Tuning an antibody against catechol 2,3-dioxygenase

The target is catechol 2,3-dioxygenase from Paenibacillus: MTQTLTGIDHVQLPVSNLEQSIEWYGKMFGCTLLDNYGECAMLKLENGPNLMLWQSNDYSSAHFDKDGETMPVIFFRSNEIDLLARRLEEEQVRIVSFDDGGFAKFLKFYDINDNFIGVLQLAEA

The starting antibody Fv, numbered sequentially along each chain, is: VH: QITLKESGPTLVKPTQTLTLTCTFSGFSLDEPFVSVSWIRQPPGKALEWLALIIRSGKKHNNPSLKSRLTVTKDTSKNQVVLTMTNMDPVDTATYYCARSKNSIYFDYWGQGTLVTVSS VL: DIQMTQSPSSLSTSVGDRVTITCRASQGVFRALAWYQQKPGKAPKLLIYEASTLQSGVASRFSGSGSGTDFTFTISSLQPEDVATYFCQQYYNLPYTFGQGTKLEIK

Predicted structure:
């Protein structure tokens, strides 16, 4: 079977204020701005596909529902999840949970655009 | 079982300073993502959020009142204290303390204390 | 400040009826919206958060929907104990603000 997809090129998130969201993602996550195209912007993480933020006025957000539970579409990897959790607390970010499952820590929260974000950090081997 | 209770004077004269204490049990401000807020309700009117404090000691005040409000905590006593200066008859209201966890909606409330500002 | 406007301001209906209350925000608040019930002389009671999530221990006849600026609170079948004032609260931006309330009575 020929594999016709070879990778994830980027992930897209809607935002209600593009410039504010670029600043927030930089402050909270350390994302680097690659390019600003006016109605969308590309942000770079240390590894993996880039993030594209799209200006939208619809108040839509990235999430899905599973049996009445809201679920994140994206899980980011982190090596500094405890630092991220502290930043979220200090800024009164709407968080859902911060759990330690032994094999990983899991942090779920809403960004300033109501995108439901998951973050995990694997335990050291 | 989580409970909160407001205590302090019920009658205050104009220009005096109001001090209210919220004493709570069943949770601690040492818990992450927990905050305690002060909220008031004038008779027959809408609720108005006044201020909050979190475990780091960081606080936010309603901008319309920020120069008059001070919020402090004593985590070992499970207490949060509201101080409000220069009281005026328009400040007559029931004052509540309330808990939030994770986001700033209030899942547990005190019974409230009516504070009347009158000469 | 984000203003929260409720409609209607009061409502009188019969036991068993469906009740609908709306809340409109002056700016988008996404799903950062809660609904409370307050009986005379009592503290508010949280019913719904995140626009549609039922608080633990709250009866299933209560529900909420909406996002952005327009929100709806529904009681599917009114019970005598539901006589109260109901109001919304946004928690998207400081200062956190409440609707003026809807007084619900049984005729």
């Amino acid at each position: 079977m020929t594999q016709t997809l070879t990778g994830i090129d980027h992930v897209q998130l809607p935002v209600s204020n593009l410039e504010q969201s670029i600043e927030w993602y930089g402050k909270m996550f350390g994302c680097t701005l690659l390019d600003n195209y006016g109605e969308c912007a590309m942000l770079k993480l240390e590894n993996g596909p880039n993030l594209m933020l799209w200006q939208s006025n619809d108040y839509s957000s990235a999430h899905f529902d599973k049996d009445g539970e809201t679920m994140p579409v994206i899980f980011f990897r982190s090596n500094e999840i405890d630092l991220l959790a502290r930043r979220l607390e200090e800024e009164q970010v709407r968080i859902v949970s911060f759990d330690d499952g032994g094999f990983a820590k899991f942090l779920k929260f809403y960004d300033i655009n109501d995108n439901f974000i998951g973050v995990l950090q694997l335990a050291e081997a | 079982q989580i409970t909160l209770k407001e205590s302090g004077p019920t009658l205050v004269k104009p220009t005096q300073t109001l001090t209210l204490t919220c004493t709570f049990s069943g949770f601690s401000l040492d818990e992450p993502f927990v905050s305690v807020s002060w909220i008031r309700q004038p008779p027959g009117k809408a609720l108005e959020w006044l201020a909050l404090i979190i475990r780091s000691g960081k606080k936010h005040n309603n901008p319309s009142l920020k120069s008059r409000l001070t919020v402090t905590k004593d985590t070992s006593k499970n207490q949060v204290v509201l101080t409000m200066t220069n009281m005026d008859p328009v400040d007559t209201a029931t004052y509540y303390c309330a808990r939030s966890k994770n986001s700033i909606y209030f899942d547990y409330w005190g019974q409230g204390t009516l504070v009347t500002v009158s000469s | 400040d984000i203003q929260m406007t409720q409609s209607p301001s009061s409502l009188s209906t019969s036991v068993g009826d469906r009740v609908t209350i709306t809340c409109r925000a002056s700016q988008g608040v996404f799903r950062a919206l809660a609904w409370y019930q307050q009986k005379p002389g009592k503290a508010p009671k949280l019913l719904i958060y995140e626009a549609s999530t039922l608080q633990s221990g709250v009866a299933s006849r209560f529900s909420g929907s909406g996002s952005g600026t327009d929100f709806t609170f529904t009681i599917s079948s009114l019970q005598p104990e539901d006589v109260a004032t109901y109001f919304c609260q946004q928690y998207y931006n400081l200062p956190y603000t409440f609707g003026q309330g809807t007084k619900l009575e049984i005729k």

Every structure and outcome here is a computed prediction, and none has been tested by experiment.

The first candidate puts leucine in place of VH Ile54, which rests against Glu89 and Glu90 on a target helix. Is it true that this swap would impair recognition? True, predicted recognition is impaired, so the starting design remains the template, the best design so far. Leucine only grazes those glutamates and the target's Gln92, and a new hydrogen bond from VH His60 to Gln92 does not compensate. Isoleucine branches closer to the backbone, which probably fits the helix better.

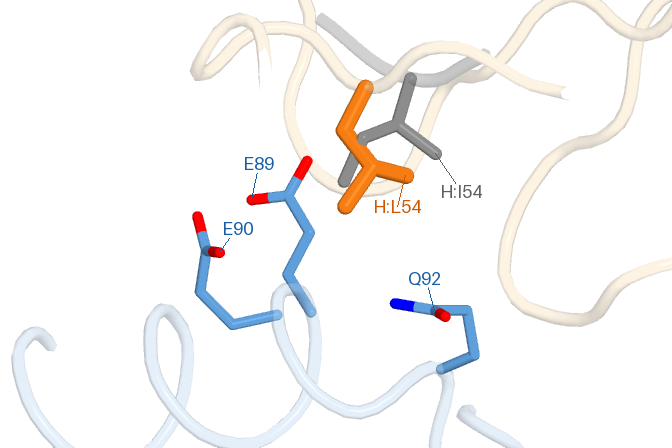
Leucine in place of VH Ile54 near target Glu89, Glu90 and Gln92, with the old side chain gray, the new one orange and the target's residues blue. Each close-up shows one of several predicted models, with close polar atoms joined by dashes; the text follows the consensus of the predictions, so the two can differ.

VH Ser56 hydrogen-bonds to the target's Glu90, while VH Ile104 brushes its Gln92. What is the effect, of proline in place of Ser56 and methionine in place of Ile104? Negative. Predicted binding falls sharply, no reliable complex emerges, and the template stays. Proline removes a hydroxyl and constrains the backbone, a plausible cause, though the methionine could also contribute.

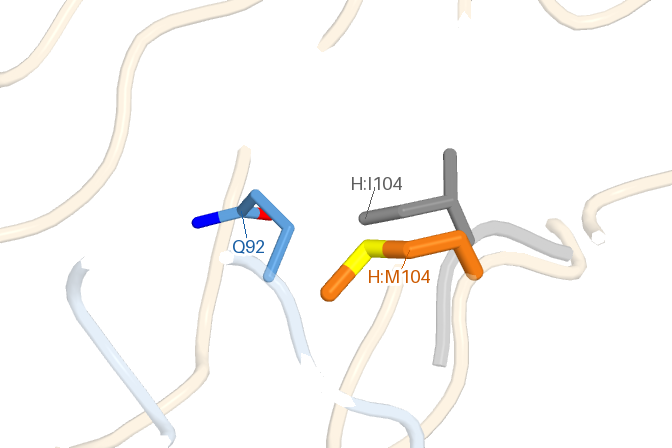
Methionine in place of VH Ile104, overlaid on the template's pose near target Gln92.

What happens to binding when the antibody carries leucine in place of that same VH Ile104, plus lysine in place of VL Thr53, which has no lasting target contact? Predicted binding improves, and this candidate becomes the template. Leu104 settles against the target's Gln92, and Lys53 reaches its Thr70 with a hydrogen bond. VL Glu50 also gains a hydrogen bond to target Tyr110, giving up both a salt bridge to Arg94 and an unfavourable approach to Asp114. Either swap, or both, could explain the gain.

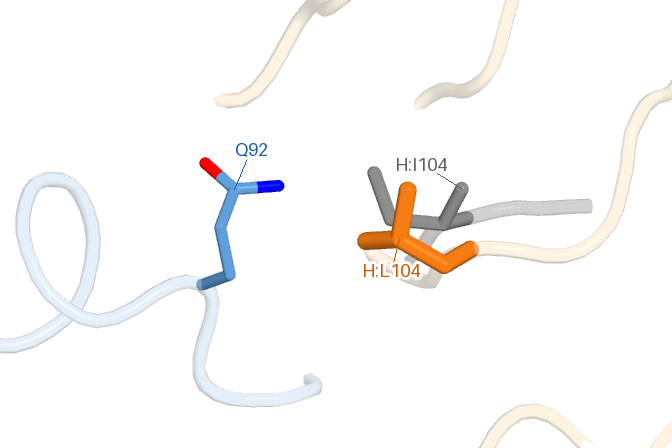
Leucine in place of VH Ile104, beside target Gln92.

The next candidate has isoleucine in place of VH Val36, arginine in place of VH His60, tyrosine in place of VL Phe30 and proline in place of VL Ala32. Val36 makes no steady contact, and His60 skims the target's Glu90 and Gln92. Phe30 lies against target Ser16, Tyr59, Asn113 and Asp114, and Ala32 against target Arg94. Does this set raise predicted binding? It does, and all four swaps enter the template.

Arg60 hydrogen-bonds to the backbone of target Glu90 and pairs with Glu91, a positive charge suited to an acidic patch. Tyr30 keeps the old ring's contacts and adds a hydrogen bond to Ser16. Pro32 still meets Arg94, and Ile36 stays out of contact. Elsewhere, VL Glu50 leaves target Tyr110 to rejoin Arg94 near Asp114, and VH Ser103 eases off Arg94. The new polar contacts probably help, but no swap can be credited alone.

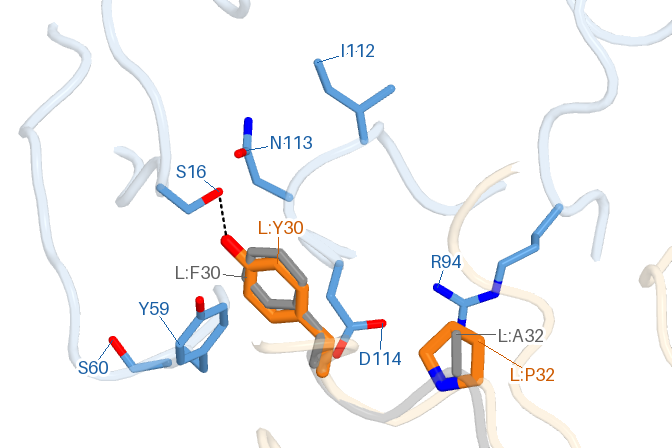
Tyrosine in place of VL Phe30 and proline in place of VL Ala32, with target Ser16, Tyr59, Arg94, Asn113 and Asp114.

VL Tyr92 leans on the target's Ile112 and hydrogen-bonds to its backbone, while VH Ser56 bonds to target Glu90. What happens in the variant with isoleucine in place of Tyr92 and asparagine in place of Ser56? Binding is predicted to go down, so the template stands. Asn56 keeps the bond to Glu90, but Ile92 has no hydroxyl and only brushes target Arg94 and Ile112. That loss is the likelier cause, although VH contacts with target Glu90, Glu91, Gln92 and Ile95 also rearrange.

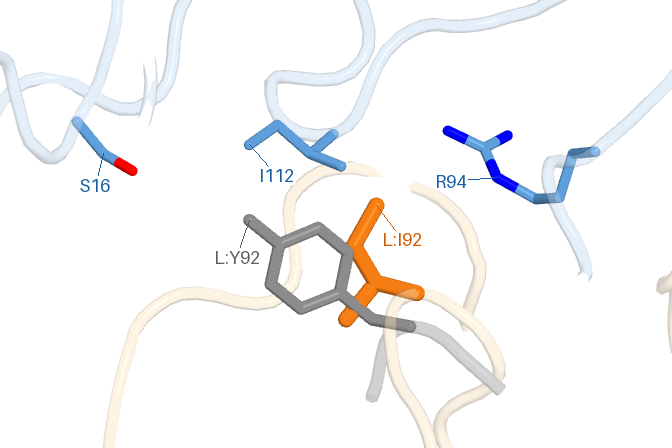
Isoleucine in place of VL Tyr92, near target Ser16, Arg94 and Ile112.

Now lysine goes in place of VH Ile54, which sits against the target's Glu89 and Glu90, and tyrosine in place of VL Pro32, which meets its Arg94. Does the pair favour or disfavour binding? It strongly disfavours predicted binding and is dropped. The complex is too uncertain to show new contacts. Lysine looks attractive beside glutamates, but since leucine also fares worse there, shape may matter more than charge. Tyrosine may also be too bulky where alanine and proline fit.

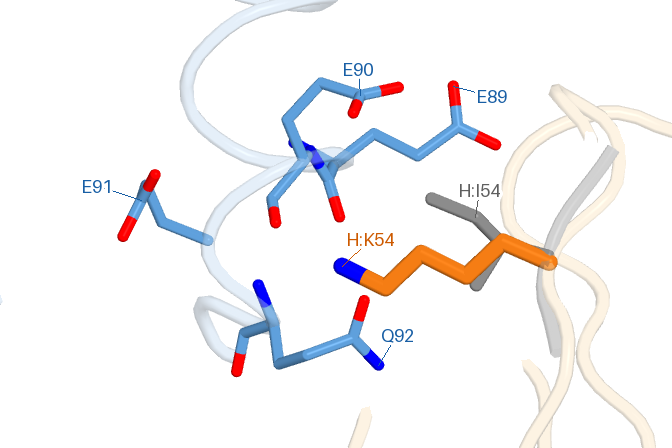
Lysine in place of VH Ile54, overlaid on the template's pose near target Glu89, Glu90, Glu91 and Gln92.

Consider methionine in place of VH Arg60, glycine in place of VH Ser103, valine in place of VH Leu104 and leucine in place of VL Arg31. On the target, Arg60 holds Glu90 and Glu91, Ser103 grazes Arg94 and Ile95, and Leu104 covers Gln92. Arg31 hydrogen-bonds to target His63 and forms a salt bridge with Asp114. Would these swaps impair recognition? Yes, predicted recognition suffers badly, with no dependable placement of the antibody, and none is kept. Removing two arginines that face acidic residues is a likely reason, though the smaller side chains at 103 and 104 may matter too.

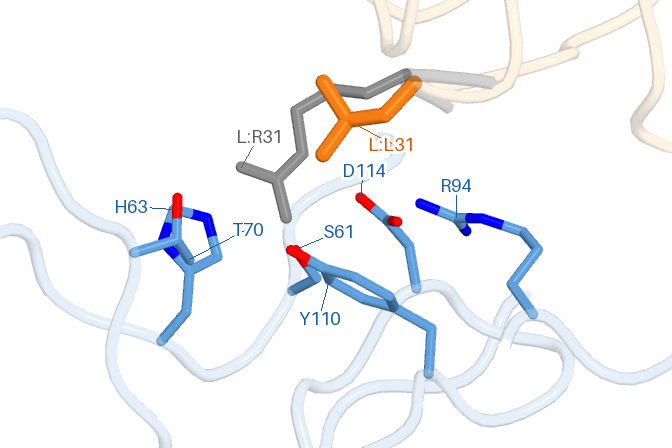
Leucine in place of VL Arg31, overlaid on the template's pose near target His63, Tyr110 and Asp114.

VH Arg55 forms a salt bridge with the target's Glu89, and VH Lys58 forms one with Glu91 while bonding to the backbone of Glu90. What is the effect of asparagine in place of both? Strongly negative, by prediction, and the template is unchanged. No trustworthy complex is available to inspect, but short, neutral asparagines presumably cannot stand in for long, positive side chains against this acidic helix.

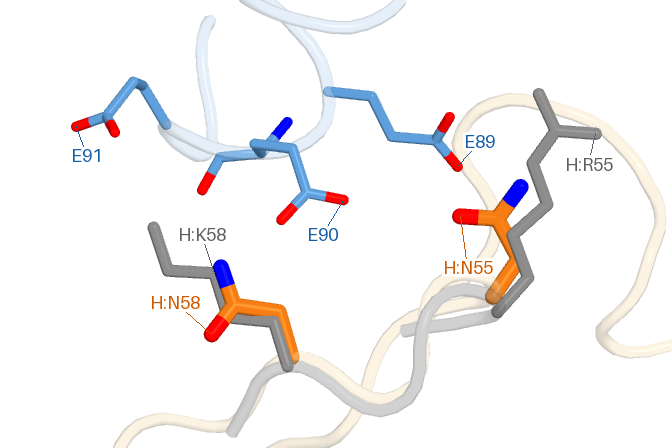
Asparagine in place of VH Arg55 and VH Lys58, overlaid on the template's pose beside target Glu89, Glu90 and Glu91.

VH Phe33 nestles against the target's Glu89, Ile95 and Phe98, and its backbone hydrogen-bonds to Glu89. What happens when the antibody carries arginine in place of Phe33 and serine in place of VH Lys58, the partner of Glu90 and Glu91? Predicted binding deteriorates greatly, the docking becomes uncertain, and the candidate is set aside. Arginine is probably a poor match for the greasy Ile95 and Phe98, and serine cannot supply the lysine's salt bridge.

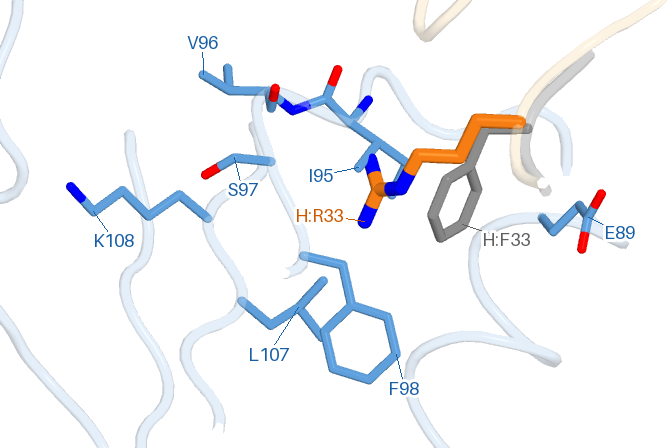
Arginine in place of VH Phe33, overlaid on the template's pose near target Glu89, Ile95 and Phe98.

VH Ser103 makes only glancing contact with the target's Arg94 and Ile95. Does leucine in place of Ser103 raise binding? It does in the prediction, and this becomes the template. Leu103 lies against target Arg94 and the strand residues Val96 and Tyr110. Next door, VH Asn102 gains a hydrogen bond to the backbone of Ile95, although VH Arg60 loses its salt bridge to target Glu91. This swap earns the credit alone, probably because leucine covers a nonpolar surface that serine is too small to reach.

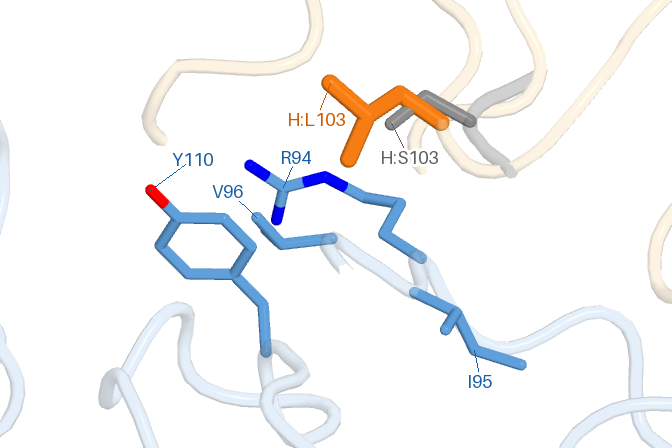
Leucine in place of VH Ser103, with target Arg94, Ile95, Val96 and Tyr110.

Another candidate changes only VH, with tyrosine in place of Phe33, glutamate in place of Arg55, glutamine in place of Arg60 and tryptophan in place of Leu103. On the target, Phe33 touches Glu89, Ile95 and Phe98, Arg55 pairs with Glu89, Arg60 bonds to the Glu90 backbone, and Leu103 covers Arg94, Val96 and Tyr110. What happens to binding in this variant? It is predicted to go far down, without a credible complex, so the template holds. Glu55 would likely repel Glu89, and the larger rings may crowd their sites, but these effects cannot be separated.

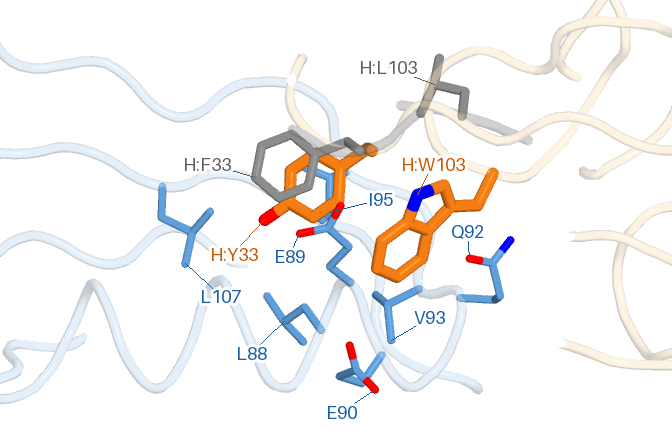
Tryptophan in place of VH Leu103 and tyrosine in place of VH Phe33, overlaid on the template's pose near target Glu89, Gln92, Val93 and Ile95.

VL Gln55 has no steady contact with the target. Does glutamate in place of Gln55 favour or disfavour binding? It does neither: predicted binding is about the same, and the swap is not adopted. The glutamate finds no partner on the target either, which probably explains why the added charge matters so little.

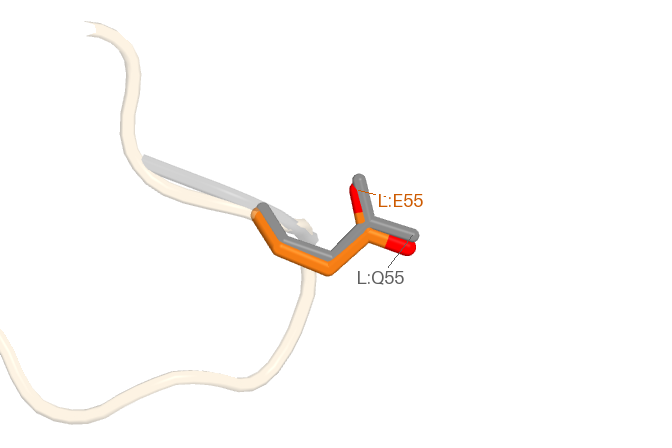
Glutamate in place of VL Gln55, with no target residue close enough to draw.

Valine in place of VH Ile36, histidine in place of VH Arg60 and phenylalanine in place of VL Tyr30 restore starting residues, and here they come with glycine in place of VH Leu104. Ile36 is out of contact, Arg60 and Tyr30 hydrogen-bond to target Glu90 and Ser16 respectively, and Leu104 rests on target Gln92 and Arg94. Is it true that recognition would be impaired? True, predicted recognition is worse, and the template is retained.

Val36 remains out of contact, while His60 keeps the bond to Glu90 and touches Gln92. Phe30 loses the hydrogen bonding to Ser16, Gly104 leaves the target, and VH Leu103 slips off target Val96 and Tyr110. These losses seem to outweigh new contacts from VL Tyr91 to target Arg94 and from VL Leu94 to target Gln92.

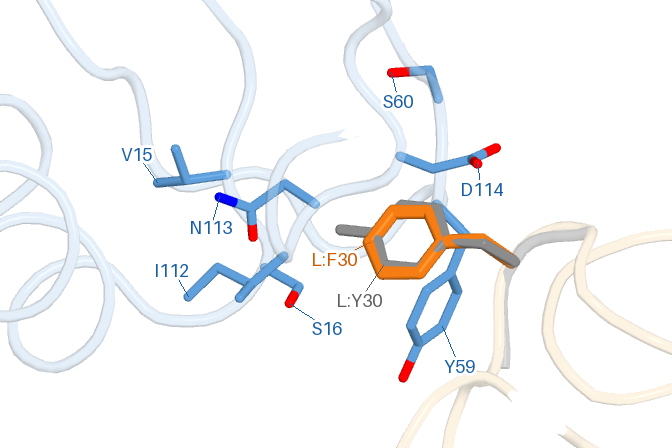
Phenylalanine in place of VL Tyr30, among target Ser16, Tyr59, Asn113 and Asp114.

VH Glu31 only just reaches the target's Glu89. What is the effect, of aspartate in place of Glu31? Negative. The predicted loss is large, the antibody has no reliable placement, and Glu31 stays. The contacts do not explain so large a response to a swap that preserves charge.

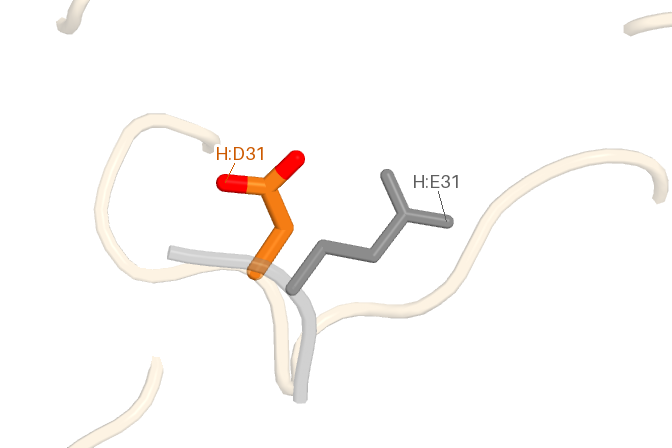
Aspartate in place of VH Glu31, overlaid on the template's pose, with no target residue close enough to draw.

What happens when the antibody carries histidine in place of VH Arg55, which lies along the target's Glu89 and pairs with its charge? Predicted binding deteriorates severely, leaving no convincing complex, and the arginine is kept. Histidine is shorter and mostly uncharged at neutral pH, so it probably cannot maintain the salt bridge.

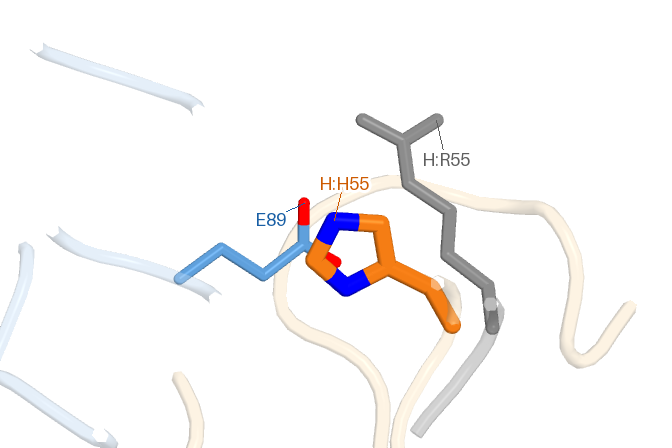
Histidine in place of VH Arg55, overlaid on the template's pose beside target Glu89.

Does asparagine in place of VH Arg55, the same partner of target Glu89, raise binding when it is the only swap? It doesn't; it lowers predicted binding greatly and is discarded, again without a dependable structure. The drop occurs even with VH Lys58 intact. Together with the histidine result, this suggests that the position needs arginine's reach and positive charge.

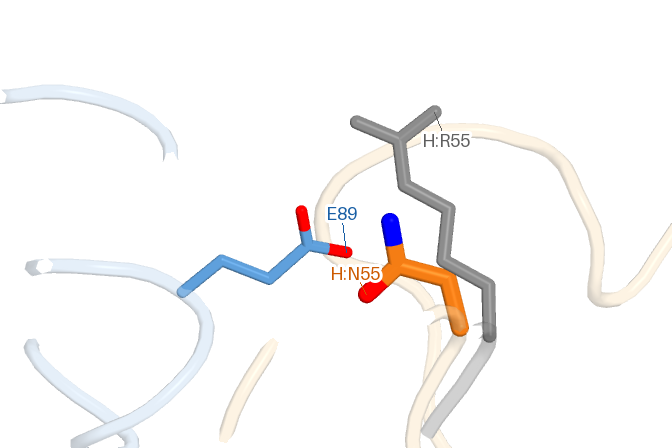
Asparagine in place of VH Arg55, overlaid on the template's pose beside target Glu89.

A candidate confined to VL has leucine in place of Gly28, aspartate in place of Tyr30, leucine in place of Tyr92 and isoleucine in place of Tyr96. The Gly28 backbone bonds to target Tyr59, and Tyr30 sits among target Ser16, Tyr59, Asn113 and Asp114. Tyr92 bonds to the target's Ile112 backbone, and Tyr96 skims its Gln92. What happens to binding in this variant? It is expected to drop steeply, and the template stays. New contacts cannot be assigned with confidence, but the swaps remove tyrosine rings and hydroxyls and would put a negative charge near Asp114, any of which could hurt.

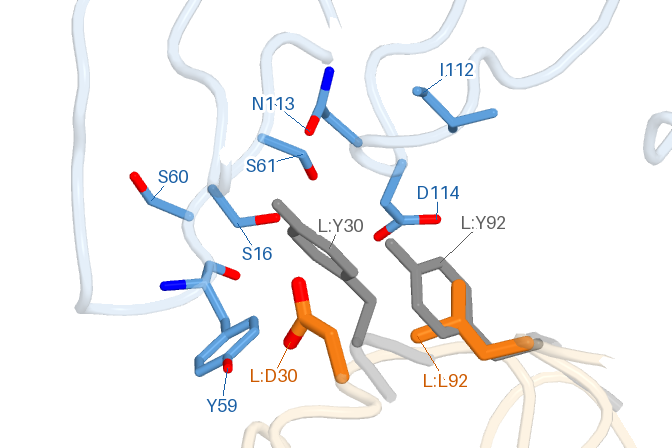
Aspartate in place of VL Tyr30 and leucine in place of VL Tyr92, overlaid on the template's pose near target Ser16, Tyr59, Ile112 and Asp114.

The best design overall is the template that gains leucine at VH 103. It differs from the start by Ile36, Arg60, Leu103 and Leu104 in VH and by Tyr30, Pro32 and Lys53 in VL. It is predicted to bind far better than the starting design, with a confidently modelled interface.

Its sequence is: VH: QITLKESGPTLVKPTQTLTLTCTFSGFSLDEPFVSISWIRQPPGKALEWLALIIRSGKKRNNPSLKSRLTVTKDTSKNQVVLTMTNMDPVDTATYYCARSKNLLYFDYWGQGTLVTVSS VL: DIQMTQSPSSLSTSVGDRVTITCRASQGVYRPLAWYQQKPGKAPKLLIYEASKLQSGVASRFSGSGSGTDFTFTISSLQPEDVATYFCQQYYNLPYTFGQGTKLEIK

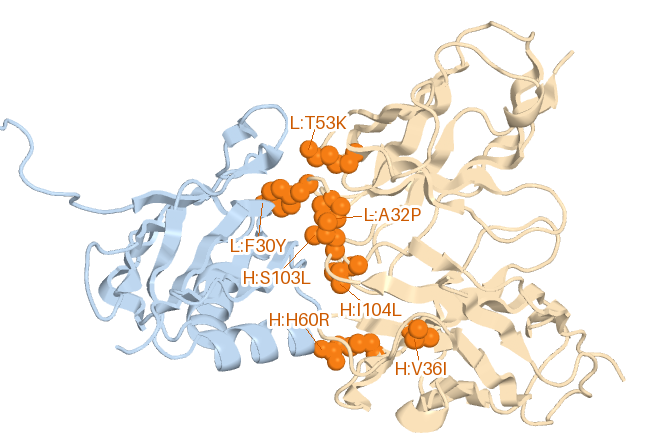
The whole final complex, with the target pale blue, the antibody pale orange and the side chains that differ from the start as orange spheres.

The predictions favour a binder that meets the target's acidic Glu89, Glu90 and Glu91 with long, positive side chains. The clearest case is VH Arg55, while the evidence for VH Lys58 and Arg60 comes from combined swaps. Beside them, VH 54 does better with isoleucine than leucine, and VH Ser56 supplies a hydrogen bond. The neighbouring target surface appears to suit nonpolar side chains: VH Phe33 against Ile95 and Phe98, VH Leu104 against Gln92 and Arg94, and, best supported, VH Leu103 against Arg94, Val96 and Tyr110. VH Asn102 ties this loop to the target's backbone.

In VL, the favoured designs have tyrosines at 30 and 92 for hydrogen bonds to target Ser16 and Ile112, Arg31 to pair with target Asp114, and a compact Pro32 and an acidic Glu50 against target Arg94. VL Lys53 is less certain, since its bond to target Thr70 is absent from the final complex. The predictions argue against removing the charge at VH 55 or shortening VH Glu31, despite its slight contact. More tentatively, they discourage proline at VH 56, glycine at VH 104, a bulky ring at VL 32, and charged residues in place of the aromatic ones at VH 33 and VL 30.